User: The target is an HTH arsR-type domain-containing protein from Paracoccaceae, and the binder is an antibody Fv.

Target: MKPSKTQERNAAFFNALSHRRRQMLCEILLKQGSNGLPYGALLYKSGLKTATLAHHLRFMDQGGILKRKQKGRETWISVDIAHLRNASIEFTQSVATV

Starting binder: VH: EVQLVESGGGLVKPGGSLKLSCTASGFTVSDYQMSWVRQTPEKRLEWVAFIEDDEGKTYYPDTVKGRFTISRDNAENTLYLQMSSLKSEDTAIYYCARNYHYTPMYWGLGTTLTVSS VL: DIQMTQSPSSLSASLGGRVTITCKASQDIHIFLAWYQHKPGKGPRLLIHYADLFGPGIPSRFSGSGSGRDYSFSISNLEPEDVATYYCLQYYSLNSFGAGTKLELK

Computed backbone of the complex, before any changes:
């Protein structure tokens, strides 16, 4: 029997935050508020190599917790706070029906 | 260590042509966005060309567009600025730079171009 | 084109002192602002980028701040090696440098 689409989305959401570096990136971005940071500034603040940052951002994208917006010459990256809040509540509610 | 060494500056008459070179060491030129920036006799800084790291798309300000061409030679690990139809206003110290996201981060020492009758 | 208005054009200050230089952009540049130090016979040196992030190997007595159109750069505990010309750069749309600020010591 295959997992449901809901189970797959929930797994991706938790996987987005299951690594200490993705926790660090999330914290850096949350401190910036709804605007986030340009990609180059995020890369510089993280101290990560380009490929390592791209790797972690792919997991965070798959979990639906990032927004991206082109502004000037760079993509700005921010946390999708509404999705982060909603996914957290959704899981907590499933625990509460036990 | 990152090093950039410009060469090829000199005295040229108006309407002439000159090609500047920038030899890079400590990195591969094609892996980074590169630029040329000049300092005029009035001590103003002006960018004159960008080349992207990927497919090498190039950009120029209107003041030099059509007259200047930025290029690179990966085998020589060298950046070039081909200048033609030179004007007295092109007199400057020319710097090559390795950018970090459109910000020149590592610079050479510069080479001087004088355009004079 | 984005115009950068840099003030003042020149400064004189004492060793150990503090100076502040400002740049105002003609439009919002969204923190895409850098500060450079330039000495004769040398290439410019990146001090600050993204308005407040240090360039490589830059000491903390340099600092930057600002947002929108208005940006500031400060040097604390002035040293003889700080005698130079300082430039801001916007890189939001193409590149535009400020006119420069020449710093001298008394």
């Amino acid at each position: 029997m295959k997992p449901s689409k809901t189970q797959e989305r929930n797994a991706a959401f938790f996987n987005a935050l299951s690594h200490r570096r993705r926790q660090m990136l999330c914290e850096i971005l949350l401190k910036q508020g709804s605007n986030g940071l340009p990609y180059g500034a995020l890369l510089y603040k993280s101290g990560l190599k380009t490929a390592t940052l791209a790797h972690h951002l792919r997991f965070m994208d798959q979990g639906g917790i990032l927004k991206r917006k082109q502004k000037g010459r760079e993509t700005w990256i921010s946390v999708d706070i509404a999705h982060l809040r909603n996914a957290s509540i959704e899981f907590t509610q499933s625990v509460a029906t036990v | 260590e990152v090093q950039l060494v410009e060469s090829g500056g000199g005295l040229v008459k108006p309407g002439g042509s000159l090609k500047l070179s920038c030899t890079a060491s400590g990195f591969t030129v094609s892996d980074y966005q590169m630029s040329w920036v000049r300092q005029t006799p009035e001590k103003r800084l002006e960018w004159v060309a960008f080349i992207e790291d990927d497919e090498g798309k190039t950009y120029y300000p209107d003041t030099v567009k059509g007259r200047f061409t930025i290029s690179r030679d990966n085998a020589e690990n060298t950046l070039y600025l081909q200048m033609s139809s030179l004007k007295s206003e092109d007199t400057a110290i020319y710097y090559c730079a390795r950018n970090y996201h459109y910000t020149p981060m590592y610079w050479g020492l510069g080479t001087t171009l004088t355009v004079s009758s | 084109d984005i115009q950068m208005t840099q003030s003042p054009s020149s400064l004189s200050a004492s060793l150990g002192g503090r100076v502040t230089i400002t740049c105002k952009a003609s439009q919002d540049i969204h923190i895409f602002l850098a500060w450079y130090q330039h000495k004769p016979g040398k290439g410019p040196r990146l001090l600050i980028h993204y308005a407040d992030l240090f360039g490589p190997g830059i000491p903390s007595r340099f600092s930057g701040s600002g947002s929108g159109r208005d940006y500031s750069f400060s040097i604390s505990n002035l040293e003889p090696e700080d005698v130079a010309t300082y430039y801001c750069l916007q890189y939001y749309s193409l590149n535009s440098f400020g006119a420069g600020t020449k710093l001298e010591l008394k």

What site does the binder cover?

Model: It covers a target helix carrying G40, A41, Y44 and K45, the preceding P38, and a strand-loop-strand stretch from K71 to W76. Numbering runs sequentially along each chain, without an antibody scheme. Nothing here has been made or assayed; structures and outcomes alike are computed. Each variant is built on and compared with the incumbent, the best design so far.

User: Does light-chain I31N favour binding or disfavour it?

Model: It strongly disfavours predicted binding. In CDR-L1, I31 rests against target P38 and W76, and with asparagine no reliable pose emerges. Those rings probably need a nonpolar partner.

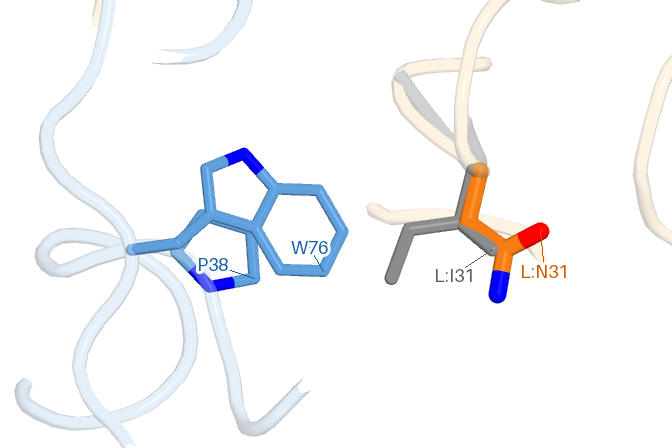
Light-chain I31N is overlaid on the earlier pose, with the old side chain gray, the new one orange, and target P38 and W76 blue. Here and below, any dashes link polar atoms that lie close in one sampled model; the discussion ignores those that don't recur across predictions.

User: Does heavy-chain Y100I + light-chain Y50N+G55P improve binding?

Model: No, predicted binding is far worse, with no dependable placement. Heavy-chain Y100 hydrogen-bonds to the backbone of target G40 and Y44, while light-chain Y50 covers target P38, G40 and A41 and bonds to E74. Light-chain G55 only grazes target Y44, so the lost tyrosines are likelier causes.

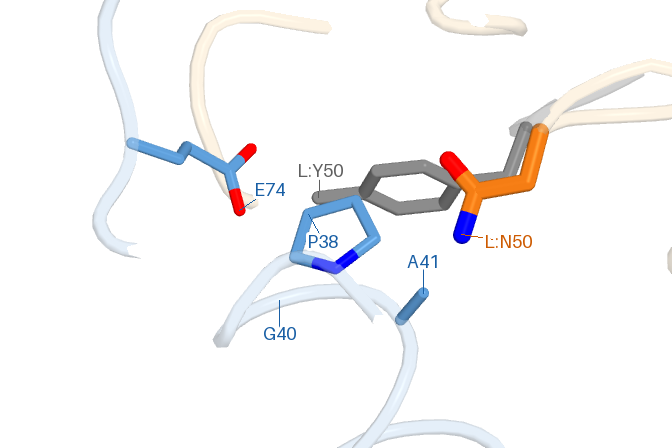
Light-chain Y50N is overlaid on the earlier pose beside target P38, G40, A41 and E74.

User: Is binding increased, decreased or unchanged by light-chain L94K?

Model: Increased, as modelled, making this the incumbent. In CDR-L3, leucine hardly reaches target R73, whereas K94 and light-chain Y91 both hydrogen-bond to it through their backbones. That suggests a better-seated loop, since lysine and arginine offer no charge attraction.

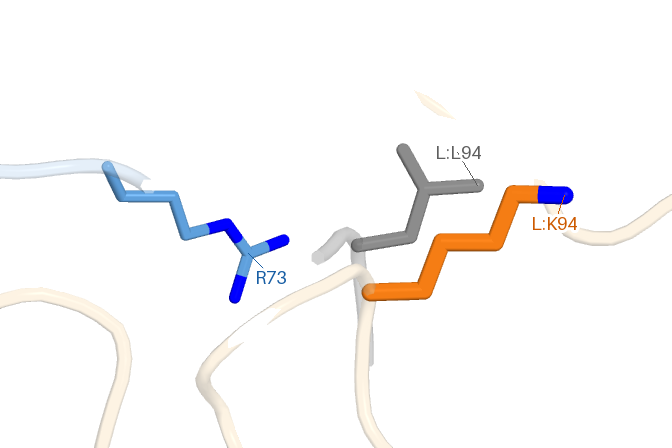
Light-chain L94K is shown with target R73.

User: Does heavy-chain H101W + light-chain Y50H+Y92W favour binding or disfavour it?

Model: It heavily disfavours it in the prediction, leaving the pose uncertain. Heavy-chain H101 lies against target G40 and E74, and light-chain Y92 against target K71 and G72. Tryptophans may crowd these spots, while histidine may miss light-chain Y50's bond to target E74.

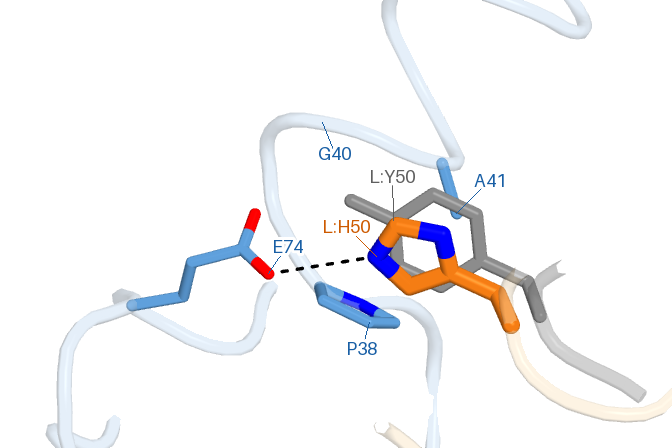
Light-chain Y50H is shown with target P38, G40, A41 and E74.

User: Does light-chain G55Q+P56G+N95T improve binding?

Model: No, computed binding is much worse. Position 55 still only brushes target Y44, to which G56 gains a backbone hydrogen bond. However, light-chain positions 95 and 91 lose their bonds to target R73, and light-chain Y92 leaves target K71. Loosening CDR-L3 plausibly outweighs the gain.

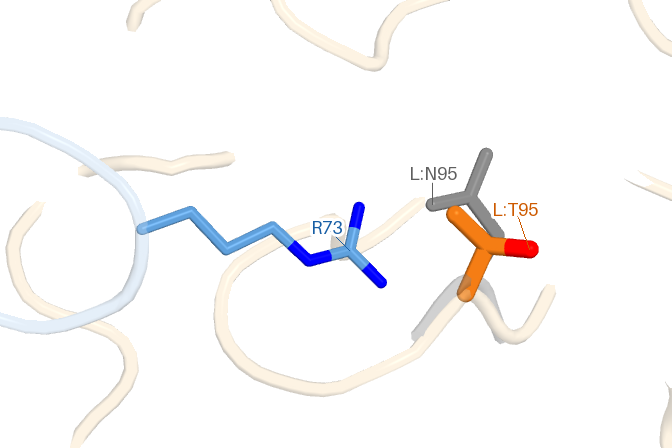
Light-chain N95T is shown with target R73.

User: How would you classify the effect of heavy-chain Y100R + light-chain L53E+F54L?

Model: Predicted binding is sharply decreased, and no trustworthy pose remains. Charges replace heavy-chain Y100, on target G40 and Y44, and light-chain L53, on target A41 and K45. Burying them may be costly, though light-chain F54, whose backbone bonds to target Y44, changes too.

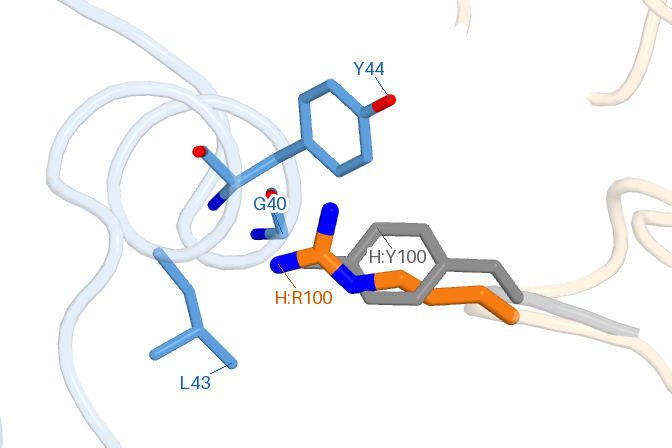
Heavy-chain Y100R is overlaid on the earlier pose beside target G40, L43 and Y44.

User: Does light-chain Y50R+P56L+Y92K favour binding or disfavour it?

Model: It is expected to disfavour it greatly, and the binder cannot be placed reliably. P56 is peripheral, but both tyrosines lie against the target. Flexible cations probably replace their rings poorly, especially near target K71.

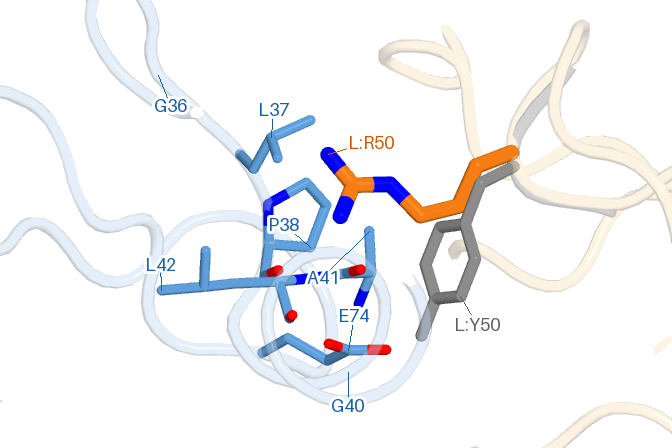
Light-chain Y50R is overlaid on the earlier pose near target P38, G40, A41 and E74.

User: Does heavy-chain Y100F improve binding?

Model: No, it makes predicted binding worse. This CDR-H3 ring keeps target G40 and Y44 and adds L43, while heavy-chain H101 reaches target Y39. The hydrogen bonds to the target backbone disappear, however, and here the extra packing apparently fails to compensate.

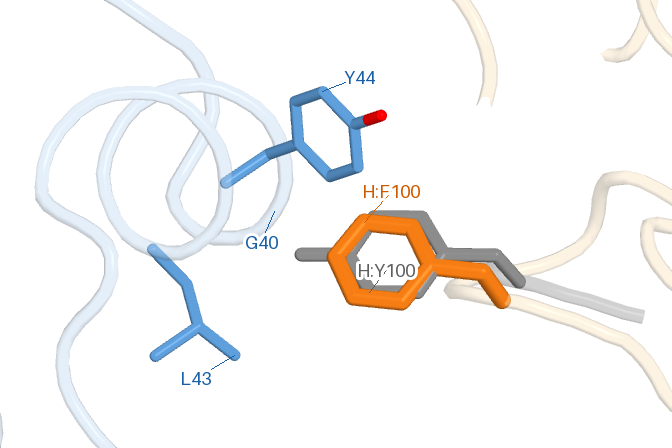
Heavy-chain Y100F is shown with target G40, L43 and Y44.

User: Is binding increased, decreased or unchanged by heavy-chain E55G + light-chain H30E+F32S?

Model: Increased, by prediction, and all three swaps enter the incumbent. Light-chain E30 still lies on target K71 and W76 and adds a salt bridge to K71, while light-chain S32 gives up phenylalanine's packing. Heavy-chain H101 gains target Y39 and a bond to E74, and heavy-chain Y100 shifts its packing from target G40 to L43. Heavy-chain position 55 makes no lasting contact either way. The charge pair may help, but no swap is isolated.

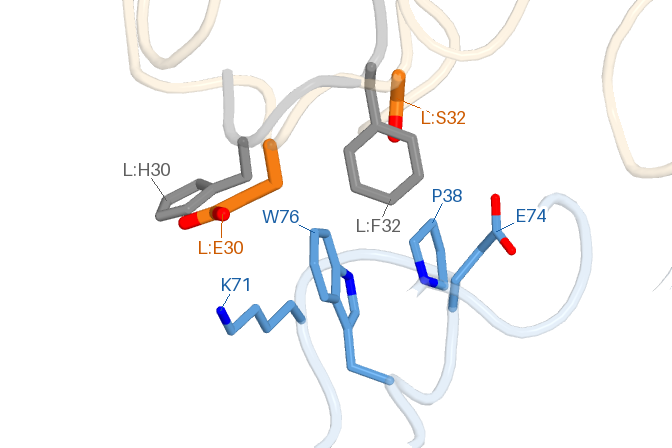
Light-chain H30E+F32S is shown with target P38, K71, E74 and W76.

User: Does light-chain N95Q favour binding or disfavour it?

Model: It disfavours modelled binding. The longer amide loses the hydrogen bond to target R73, suggesting that reach matters. Light-chain Y91 also loses its bond to that arginine, and heavy-chain Y100 its bond to target G40.

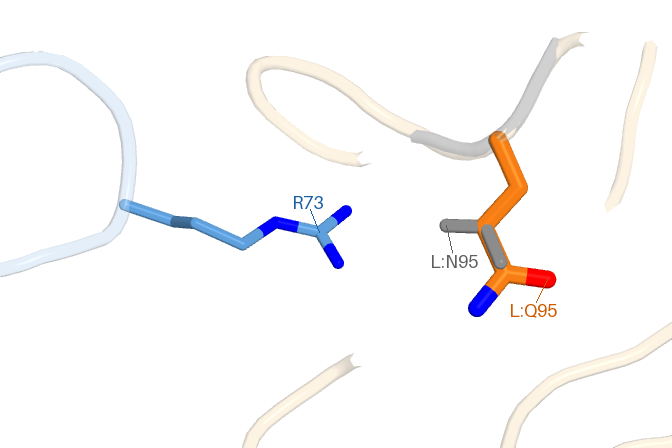
Light-chain N95Q is shown with target R73.

User: Does heavy-chain Y100F+Y102S + light-chain Y50N improve binding?

Model: No, it is predicted to be far worse, without a settled pose. Heavy-chain Y102 leans on target R73 and E74, and light-chain Y50 also meets that glutamate. Shrinking both probably strips away support, while the part played by Y100F is unclear.

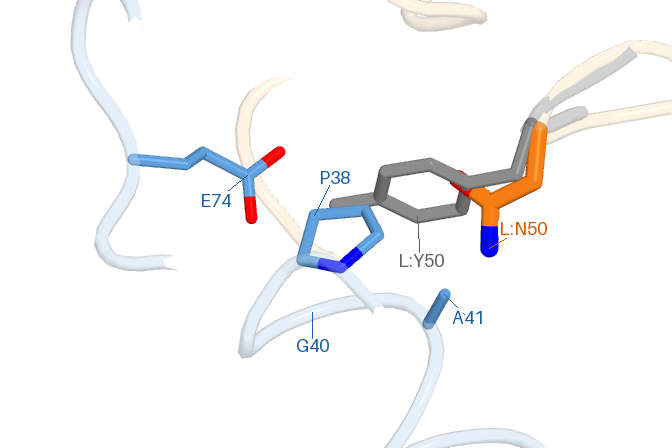
Light-chain Y50N is overlaid on the earlier pose beside target P38, G40, A41 and E74.

User: How would you classify heavy-chain Y100F + light-chain E30K+K94E?

Model: Computed binding is about unchanged, so the incumbent stays. Light-chain K30 keeps its packing but loses the salt bridge to target K71. Light-chain E94 retains the backbone bond to target R73 despite the reversed charge. Heavy-chain F100 trades hydrogen bonds for packing on target G40. Gains and losses may cancel.

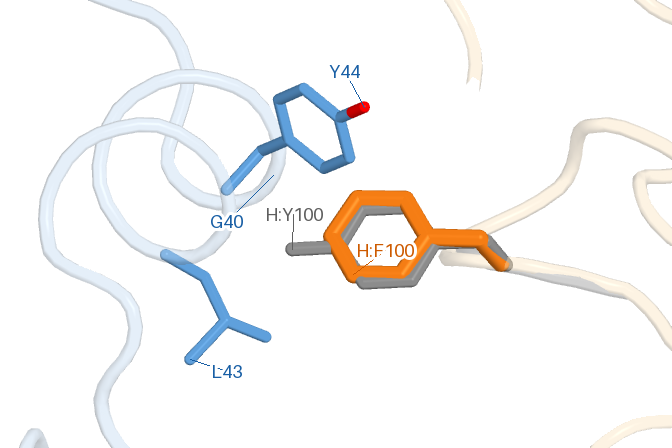
Heavy-chain Y100F is shown with target G40, L43 and Y44.

User: Does light-chain I31R+F54Y+Y92P favour binding or disfavour it?

Model: It severely disfavours predicted binding, and no convincing pose appears. Arginine brings charge to target P38 and W76, and proline may disrupt Y92's bonds to the backbone of target G72 and R73. The effect of F54Y, beside target Y44, cannot be separated.

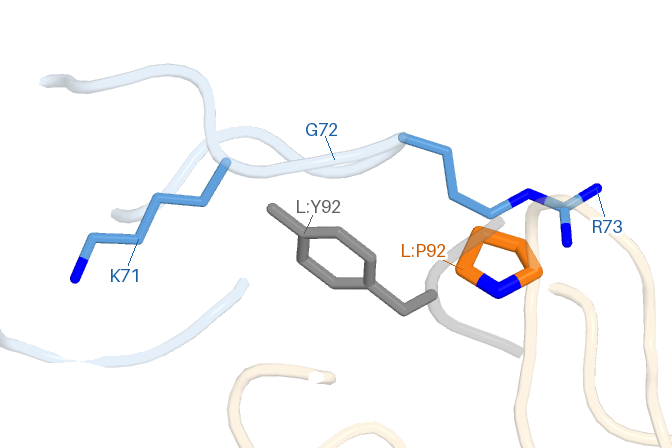
Light-chain Y92P is overlaid on the earlier pose beside target K71, G72 and R73.

User: Does heavy-chain Y100F alone improve the current incumbent's binding?

Model: Yes, in the prediction, and it is carried forward. Phenylalanine gives up the hydroxyl's bonds but adds target G40 to its packing on L43 and Y44. Heavy-chain Y102 gains a bond to target R73's backbone, although light-chain Y91 loses its bond to that residue and heavy-chain H101 its packing on target E74. Since this swap hurts earlier, its value seems to depend on the intervening heavy-chain E55G + light-chain H30E+F32S.

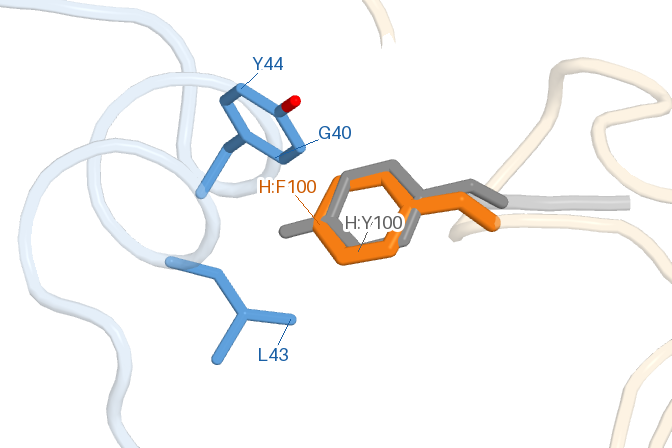
Heavy-chain Y100F is shown with target G40, L43 and Y44.

User: Is binding increased, decreased or unchanged by heavy-chain F100L + light-chain H49L+Y50N?

Model: Greatly decreased, as computed, with the placement in doubt. All three original rings lie against the target helix, including framework H49 on target Y44. Leucine and asparagine probably cannot reproduce those flat surfaces.

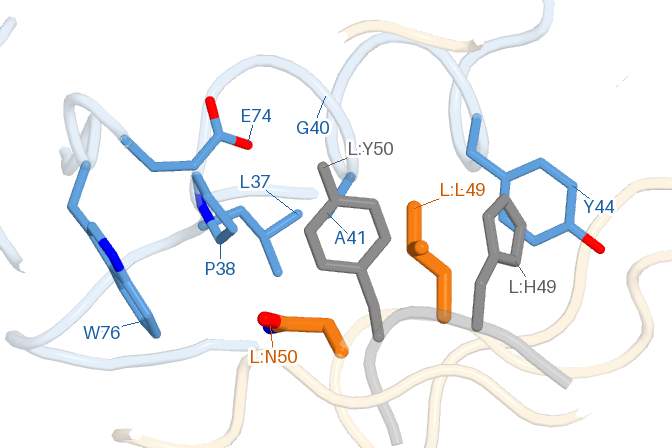
Light-chain H49L+Y50N is shown near target P38, G40, A41, Y44 and E74.

User: Does light-chain E30W+Y50A+P56V favour binding or disfavour it?

Model: It strongly disfavours modelled binding. W30 reaches target N35 but forfeits the salt bridge, and neither A50 nor V56 holds a contact. Heavy-chain H101 gains a bond to target G40, while heavy-chain Y102 loses one to target R73. Losing light-chain Y50 and the charge pair probably dominates.

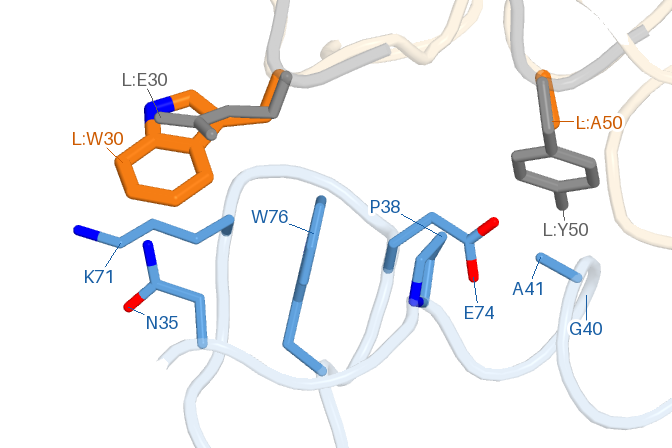
Light-chain E30W+Y50A is shown near target N35, P38, K71, E74 and W76.

User: Does light-chain Y92E improve binding?

Model: No, expected binding is worse. Glutamate still touches target G72 and bonds to R73's backbone, but loses the packing on K71 and forms no salt bridge. Light-chain N95 and heavy-chain Y102 also lose their bonds to target R73. The ring seems more useful here than a complementary charge.

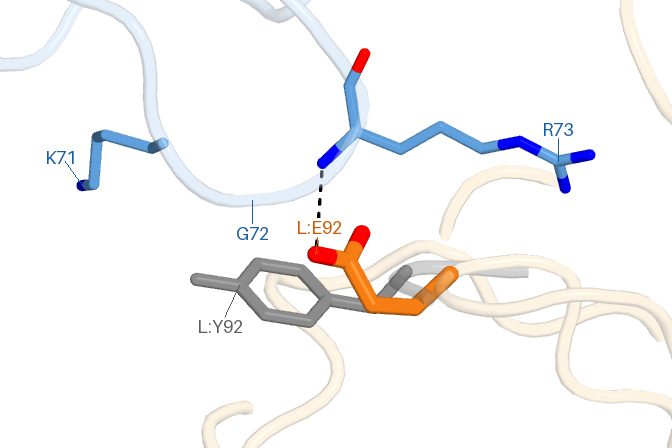
Light-chain Y92E is shown with target K71, G72 and R73.

User: Which design is best overall?

Model: The one carrying heavy-chain E55G+Y100F + light-chain H30E+F32S+L94K. It is predicted to bind far better than the start, with a confidently modelled interface.

Final binder: VH: EVQLVESGGGLVKPGGSLKLSCTASGFTVSDYQMSWVRQTPEKRLEWVAFIEDDGGKTYYPDTVKGRFTISRDNAENTLYLQMSSLKSEDTAIYYCARNFHYTPMYWGLGTTLTVSS VL: DIQMTQSPSSLSASLGGRVTITCKASQDIEISLAWYQHKPGKGPRLLIHYADLFGPGIPSRFSGSGSGRDYSFSISNLEPEDVATYYCLQYYSKNSFGAGTKLELK

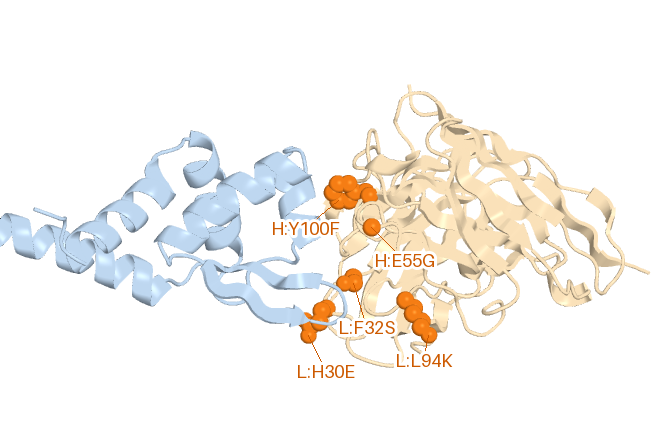
The final complex shows the target in pale blue and the binder in pale orange, with changed side chains as orange spheres.

User: What does this target want from a binder?

Model: The predictions favour aromatic rings against the target helix, at heavy-chain 100 and light-chain 50. Phenylalanine beats tyrosine at heavy-chain 100 only in the later background. Every variant replacing light-chain Y50 fares far worse, though none changes it alone. Target P38 and W76 appear to want a nonpolar neighbour like light-chain I31.

Around target K71 to E74, the predictions favour heavy-chain H101 and Y102, tyrosine at light-chain 92, the short amide of light-chain N95 and probably an acid at light-chain 30. At light-chain 94, lysine beats leucine, apparently through backbone bonding. Avoid polar swaps at light-chain 31, replacing light-chain Y92 or N95, and removing several interface rings together.